# Recognition of a putative pterin-4-alpha-carbinolamine dehydratase by an antibody Fv

Target, a putative pterin-4-alpha-carbinolamine dehydratase from the Patescibacteria group: MKIHLTDKKCVACEGGIPPLTPDEIAVFQPQVSEWIVSKDGLSISRELTFKDFKEAVSFLNEVANVAEEEGHHPDINLHAFRKVSITLSTHAISGLSENDFIVAAKIDQLV

Starting Fv: VH: QVQLQQSGAELARPGASVKLSCKASGYSYSNNTIQWLKQRPGQGLEWIGAINANTGLTKFTQKFKDKATLTADKSSTTAYMQLSSLASEDSAVYYCARTDYKNNAFEYWGQGTTLTVSS VL: QAVVTQESALTTSPGETVTLTCRSSTGADIGDYSVNWVQEKPDHLFTGLIGGTSKRVPGVPARFSGSLIGDKAALIITGAQTEDEAIYFCALRYNSVWVFGGGTKLTVL

Structure prediction before any mutation:
């Protein structure tokens, strides 16, 4: 039975398994439609713009809570004082795993 | 324990605006998204939109994006919904509710604010 | 936007198990949504029961459970009690937008 990404929990991802294929990525993409898959298919990212620096930092603290709860952490870039770029990938497999999509979907609940 | 206290009943004329409030107490601010809902007499619940009180980000249904404006004041832990260009179909009870990402539930509800729009 | 469909009314008896259902009219897989269940008792008393499709809100009696069954979401009340007489709403979330069903009036006789 398919269940929504936000209803799932991240599980440890050990090396030696292949990253998600383009077909597998396409299954998840509709649930995280604001996220852009990189050209090489190895990461997903989303950009957000906030009113000011404090609201951007507040958002990042909420992202940190999601990441710590799931045990899976994005790369975060705060630039131009109010612009945030969030990038998810799974280092252990040098590509995308389901965990990247679970965390992306949970981050979207913060928006 | 989080509690949500909504502002009192409102009586308004067509064409006016009204601003409803939802004050949170008993707080955890780690994840504070306030949802707004409408219930007309004899009708079910209709989701209007939400605001993340920490970041100011908002989301609306298409139906309400030009009707409702959501704001929040972090220092007073109060969220606001302004309804504009009031008409008789805006007469309803309006609820705020809180969700967070951990349980994805409408866990805490305000008591509702009754809005009556009459000529 | 999806239309969420629930039974308009159901009747059960104390001690019986009753299942309330919820589905999307768009033909989308119910697993594409995160499901919430909310109880409304008289005088507009709203209580969250289930979030994340199957997670019981703390303090909600164990007789309430949520699951997906076939193409529907289900709220199951195992051993219904007279105080369970209420209106039950499901809400489906997709891309941070919620759509509520019309509610099921449960009568416990």
């Amino acid at each position: 039975m398919k269940i929504h990404l936000t209803d799932k929990k991240c599980v440890a991802c050990e090396g030696g398994i292949p990253p998600l294929t383009p077909d597998e990525i396409a299954v998840f993409q509709p649930q995280v439609s604001e996220w852009i898959v990189s050209k090489d298919g190895l990461s997903i990212s989303r950009e957000l713009t906030f009113k000011d620096f404090k609201e951007a930092v507040s958002f990042l603290n909420e992202v940190a809570n999601v990441a710590e709860e799931e045990g899976h952490h994005p790369d975060i870039n705060l630039h131009a004082f109010r612009k945030v770029s969030i990038t998810l990938s799974t280092h252990a497999i040098s590509g995308l795993s389901e965990n990247d999509f679970i965390v992306a979907a949970k981050i979207d609940q913060l928006v | 324990q989080v509690q949500l206290q909504q502002s009192g009943a409102e009586l308004a004329r067509p064409g006016a605006s009204v601003k409803l409030s939802c004050k949170a107490s008993g707080y955890s601010y780690s994840n504070n998204t306030i949802q707004w809902l409408k219930q007309r007499p004899g009708q079910g619940l209709e989701w209007i939109g939400a605001i993340n009180a920490n970041t100011g980000l908002t989301k609306f249904t298409q139906k309400f994006k030009d009707k409702a404006t959501l704001t929040a004041d972090k220092s007073s832990t109060t969220a606001y919904m302004q309804l504009s260009s009031l008409a008789s179909e805006d007469s309803a009870v309006y609820y705020c509710a809180r969700t967070d990402y951990k349980n994805n539930a409408f866990e805490y509800w305000g008591q509702g604010t009754t809005l009556t729009v009459s000529s | 936007q999806a239309v969420v469909t629930q039974e308009s009314a159901l009747t059960t008896s104390p001690g019986e198990t009753v299942t309330l259902t919820c589905r999307s009219s768009t033909g989308a897989d119910i697993g594409d949504y995160s499901v919430n269940w909310v109880q409304e008792k008289p005088d507009h008393l709203f209580t969250g029961l289930i979030g994340g499709t199957s997670k019981r809100v703390p303090g909600v009696p164990a007789r309430f459970s949520g699951s997906l069954i076939g193409d529907k979401a289900a709220l199951i009340i195992t051993g219904a009690q007279t105080e369970d007489e209420a209106i039950y709403f499901c809400a489906l979330r997709y891309n941070s937008v919620w759509v509520f069903g019309g509610g099921t009036k449960l009568t416990v006789l």

The site ran from the target's N-terminal Lys2, His4 and Asp7, which faced VL, across its C-terminal Asp108 to Val111, to a helix bearing Ser58, Phe59 and Glu62, which faced VH. Numbering is sequential along each chain, and residues without a VH or VL label belong to the target.

Every structure, and every gain, loss or lack of change described here, was computed rather than measured. Each mutant was built on and compared with the baseline, the best design up to that point.

## The VH loops around Glu62 and Leu110

VH G56A with VH Y101N made the modelled interaction much weaker, and the starting design remained the baseline. VH Tyr101 had rested on Asn65 and Val66 and hydrogen-bonded to the Asn65 backbone, whereas asparagine made no lasting contact. VH Ala56 only grazed Glu55, as glycine had, but may have constrained its loop. Either mutation could have been responsible.

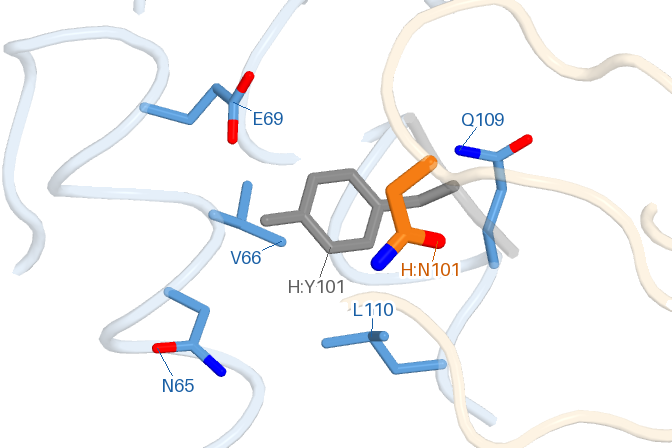
VH Y101N near Asn65, Val66 and Leu110, with the old side chain in gray, the new one in orange and target residues in blue. Throughout, dashed lines are the polar contacts of just the one model drawn; the text follows the consensus of the predictions, so the two can differ.

VH T33L was predicted to improve binding and became the baseline. Threonine had scarcely reached Gln109, but leucine packed against Leu110 and Val111, while VH Leu57 gained contact with Leu48 and Phe59. Better coverage of this hydrophobic patch probably outweighed the loss of contact between VL Arg93 and Thr6.

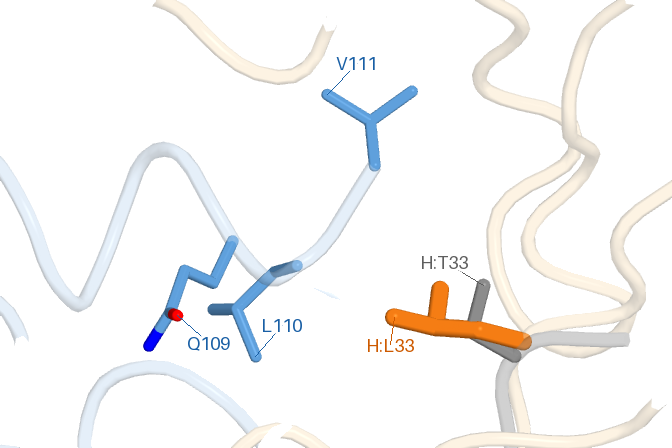
VH T33L beside Gln109, Leu110 and Val111.

With VH N54L and VL Y33R, the modelled interaction weakened sharply, and the pair was dropped. VH Leu54 lay against Ser58 and Glu62 but could not replace asparagine's hydrogen bond to the Glu62 carboxylate. VL Arg33 was as peripheral as the tyrosine, yet its neighbours lost hydrogen bonds to His4 and Asp7. Both chains thus gave up polar contacts.

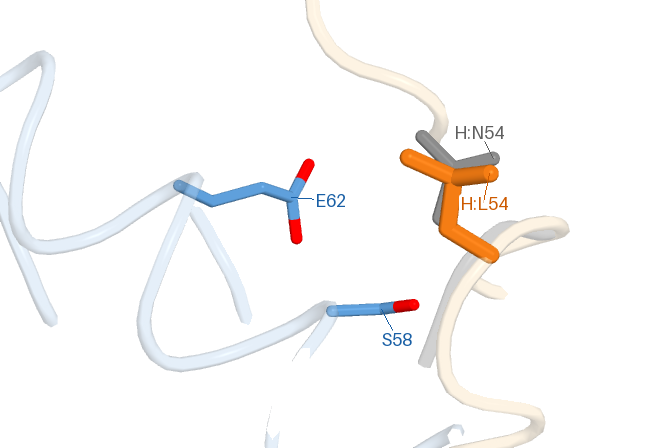
VH N54L beside Ser58 and Glu62.

The modelled interaction grew stronger with VH N31I and VL W98R, and both were carried forward. VH Asn31 had no persistent contact in the baseline, whereas isoleucine packed on Glu62 and Leu110. Neither residue at VL position 98 engaged the target steadily, although VL Arg93 regained its hydrogen bond to Thr6. The benefit could not be assigned to one mutation.

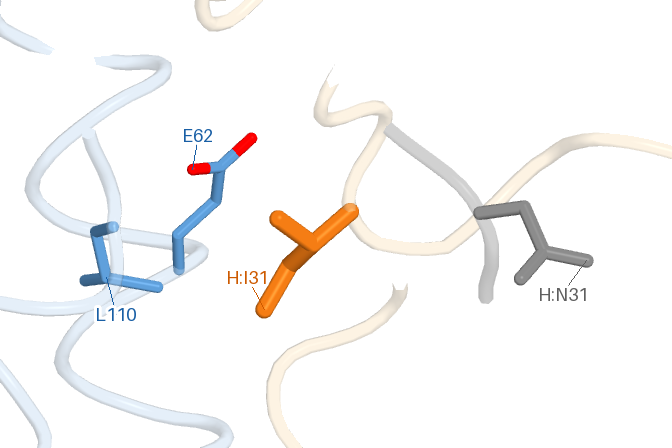
VH N31I beside Glu62 and Leu110, with the previous binder superimposed on the new pose.

VH Y101T left predicted binding essentially unchanged, so tyrosine stayed. In this baseline the ring lay on Val66 and Leu110. Threonine kept only the Leu110 contact, while VH Leu33 picked up Val111. An aromatic ring was apparently dispensable here, given a replacement that still reached the target.

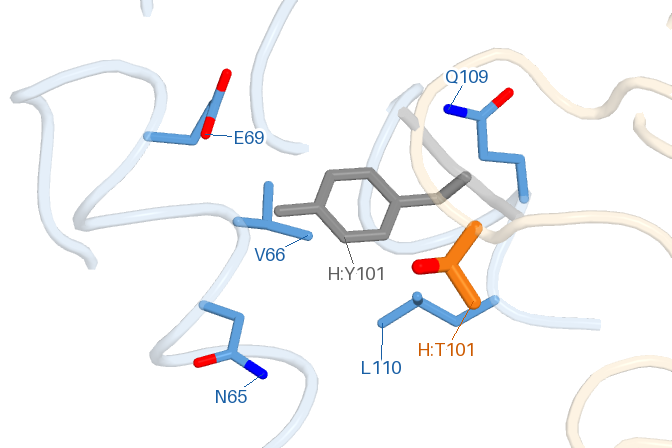
VH Y101T near Val66, Gln109 and Leu110.

## The N-terminal segment and the Glu62 helix

VL G31L together with VL G52P was predicted to impair binding and was not retained. VL Leu31 packed on Lys2, but the backbone hydrogen bond that glycine had made with His4 disappeared. VL Pro52 pressed against Asp7, which glycine had only brushed. The VL Asp32 salt bridge to Lys2 and hydrogen bonds to Thr6 and Asp7 were also lost, suggesting that the new packing displaced a more useful polar network.

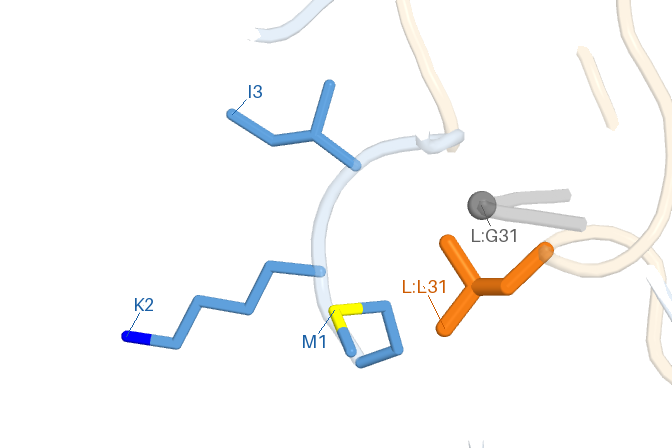
VL G31L beside Met1, Lys2 and Ile3.

VH I31L had no appreciable effect on the modelled interaction, and isoleucine was kept. Leucine gave up the packing on Glu62 and Leu110, and VL Arg93 no longer packed on Gln109. The isoleucine's contacts therefore seemed to contribute little by themselves.

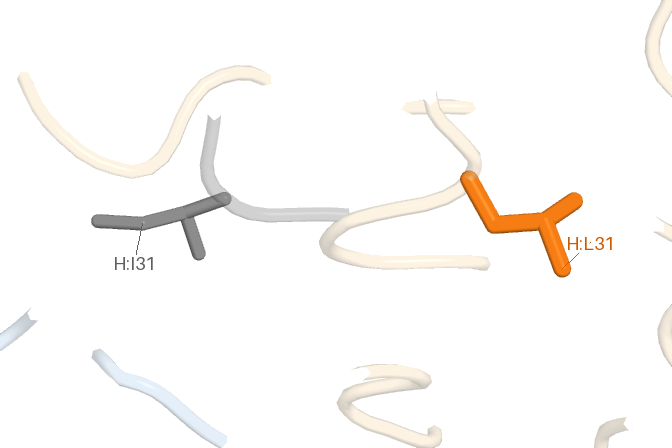
VH I31L, with the previous binder superimposed on the new pose and no target residue close enough to be drawn.

Combining VH T55F with VL Y33N produced a far weaker modelled interaction, leaving the baseline in place. VH Phe55 preserved threonine's contacts with Phe50, Ser58 and Phe59 and added Glu62. VL Asn33 formed a backbone hydrogen bond to His4, which tyrosine had merely skimmed. However, VL Gly31 lost its bond to His4, and VL Ser34 and VL Thr53 lost theirs to Asp7, despite a new salt bridge there from VL Lys55. A rearranged CDR-L1 or crowding by the phenyl ring could have been the cause.

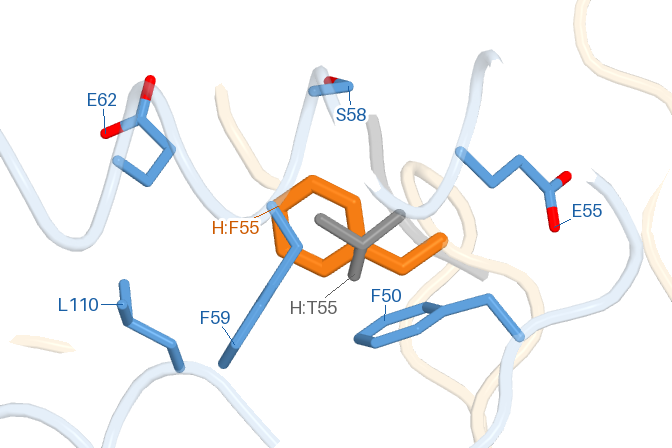
VH T55F among Phe50, Ser58, Phe59 and Glu62.

VH I31Y with the reversion VH L33T weakened the modelled interaction and was set aside. VH Tyr31 packed on Glu62 and Asn65 instead of Glu62 and Leu110. VH Thr33 also let go of Leu110, and VH Leu57 lost Leu48. This roughly mirrored the earlier gain from VH T33L, though the tyrosine may have contributed.

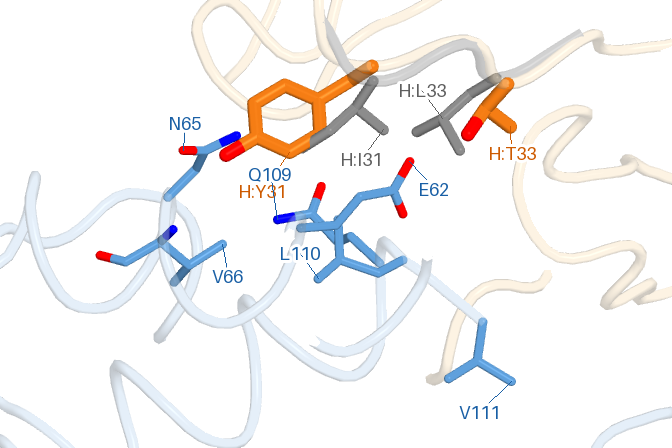
VH I31Y and VH L33T near Glu62, Asn65, Gln109 and Leu110.

## CDR-L3 and the C-terminal residues

VH I31H and VL S96L were together predicted to impair binding severely, and neither was adopted. Histidine abandoned the contacts with Glu62 and Leu110, although leucine had done the same at no evident cost. VL Leu96 packed on Asp108 and Gln109 but lacked serine's hydrogen bond to the Asp108 backbone, and VH Leu57 slipped off Leu48 and Phe59. The small hydroxyl side chain plausibly suited this spot better.

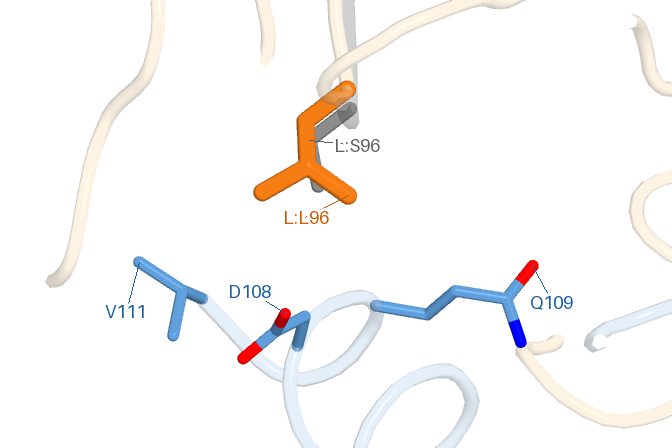
VL S96L beside Asp108, Gln109 and Val111.

A large predicted loss of binding followed VH L57Y with VL R93S, so the baseline stood. VH Tyr57 hydrogen-bonded to the Thr49 backbone and kept Phe50 and Val111, but surrendered Leu48 and Phe59. VL Ser93 appeared too short to reproduce arginine's hydrogen bonds to Thr6 and Gln109, and VL Ser96 lost its bond to Asp108. Hydrophobic and polar anchors were disturbed together, and their costs could not be separated.

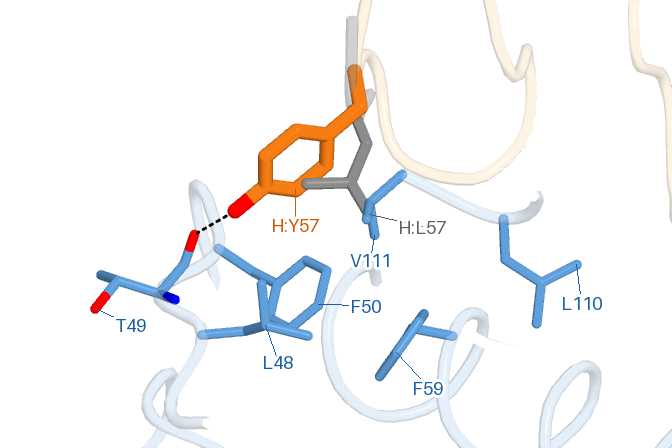
VH L57Y among Leu48, Thr49, Phe50, Phe59 and Val111.

## The VL loops around Lys2, His4 and Gln31

VH A105G with VL S34L strengthened the modelled interaction and gave a new baseline. VH position 105 made no steady contact before or after. VL Leu34 still packed on His4 but lost serine's hydrogen bond to Asp7, and other VL hydrogen bonds to His4, Thr6 and Asp7 vanished too. Meanwhile VL Asp29 gained a salt bridge with Lys2, and VH Lys59 reached Val111, albeit near the like-charged Arg46. These mixed changes did not clearly explain the gain, but showed that those hydrogen bonds were not indispensable.

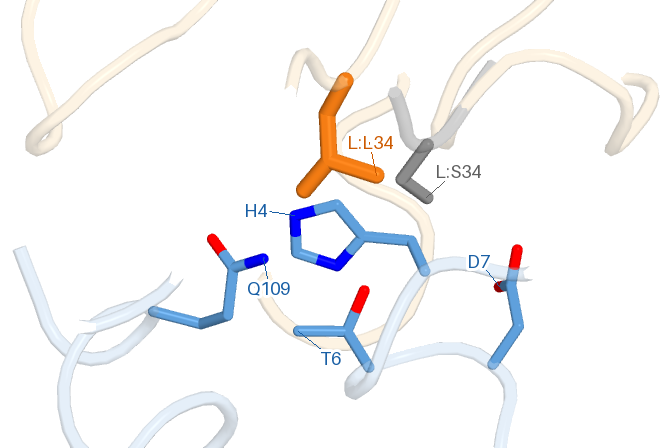
VL S34L near His4, Thr6 and Asp7.

VL D32I plus VL Y94S was predicted to impair binding and was discarded. VL Asp32 had formed a salt bridge with Lys2, hydrogen-bonded to Gln31 and packed on Pro30 and Gln31, whereas isoleucine made only glancing contact. VL Ser94 lost tyrosine's hydrogen bond to the Pro30 backbone. Charge and reach both seemed useful along this edge.

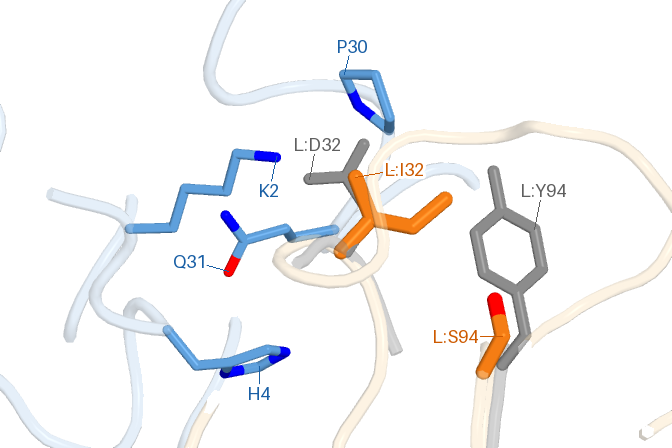
VL D32I and VL Y94S near Lys2, His4, Pro30 and Gln31.

The modelled interaction became much weaker with VL Y33V and VL R93H, which were not kept. Valine, like tyrosine, only skimmed His4. VL Arg93 had hydrogen-bonded to Gln109 and the backbones of Asp108 and Val111, but histidine held none of them, and the VL Ser96 bond to Asp108 went as well. As with serine at position 93, losing the long, multiply donating arginine was a likely factor, though it was not tested alone.

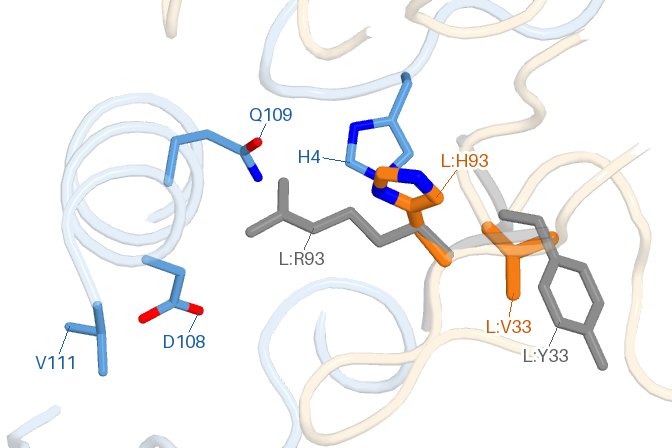
VL R93H and VL Y33V near His4, Asp108, Gln109 and Val111.

VL G31P alone weakened the modelled interaction, so glycine remained. Proline packed on Lys2, as leucine had, and VH Tyr101 gained Val66. Glycine's own contacts were by now marginal, so lost contacts did not explain the result. Its backbone freedom may have been what CDR-L1 needed.

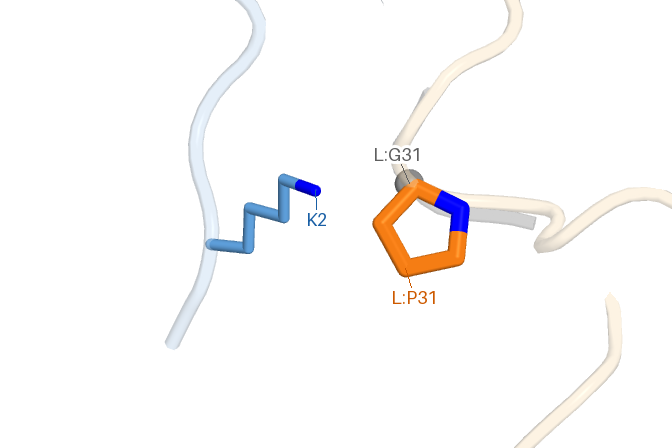
VL G31P beside Lys2.

VL D29Y with VL Y33W was predicted to impair binding greatly, and the baseline was retained. VL Tyr29 forfeited the salt bridge to Lys2, while VL Trp33, like tyrosine, scarcely met His4. VL Lys55 also lost its salt bridge to Asp7, and VH Leu57 lost Leu48. Poorer charge pairing probably contributed.

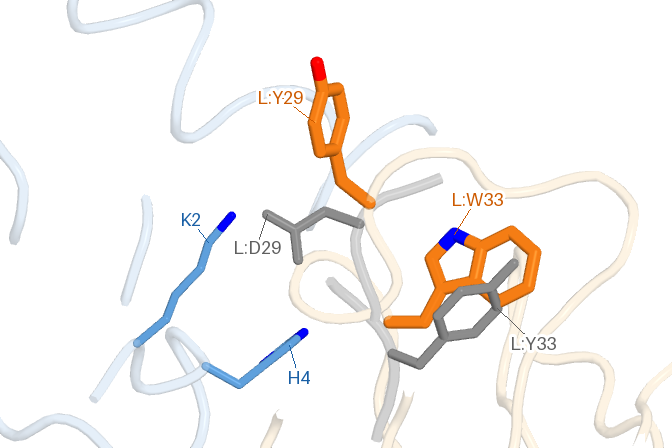
VL D29Y and VL Y33W near Lys2 and His4.

## The assembled interface

The best design carried VH N31I, T33L and A105G with VL S34L and W98R. Its interface was modelled with confidence, and its predicted binding was far stronger than that of the starting Fv.

Final Fv: VH: QVQLQQSGAELARPGASVKLSCKASGYSYSINLIQWLKQRPGQGLEWIGAINANTGLTKFTQKFKDKATLTADKSSTTAYMQLSSLASEDSAVYYCARTDYKNNGFEYWGQGTTLTVSS VL: QAVVTQESALTTSPGETVTLTCRSSTGADIGDYLVNWVQEKPDHLFTGLIGGTSKRVPGVPARFSGSLIGDKAALIITGAQTEDEAIYFCALRYNSVRVFGGGTKLTVL

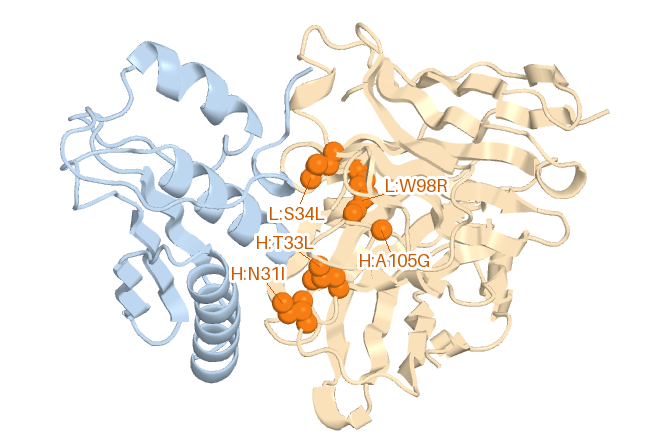
The final complex, with the target in pale blue, the binder in pale orange and side chains that differ from the start as orange spheres.

The predictions favored aliphatic side chains at the hydrophobic patch, with VH Leu57 against Leu48, Phe50, Phe59 and Val111. Leucine at VH position 33 gave the only gain isolated to one mutation, although its direct contacts did not persist in the final model. VH positions 31 and 101 tolerated leucine and threonine, respectively.

Around that patch, the favored designs kept hydrogen-bond donors: VH Asn52 and VH Asn54 for Glu62, VL Arg93 and VL Ser96 for the C-terminal residues, and VL Tyr94 for the Pro30 backbone. They paired VL Asp29 and VL Asp32 with Lys2, VL Lys55 with Asp7, and VH Lys102 with Glu69. Most evidence for these preferences came from double mutants or from the final model alone.

The predictions argued against shortening VL Arg93, making the Glu62, Asp108 or Lys2 partners hydrophobic, or replacing VL Gly31. They also favored keeping VL Tyr33: it hardly touched the target, yet every mutant that replaced it, always alongside another mutation, had much weaker predicted binding, perhaps because it supported its loop.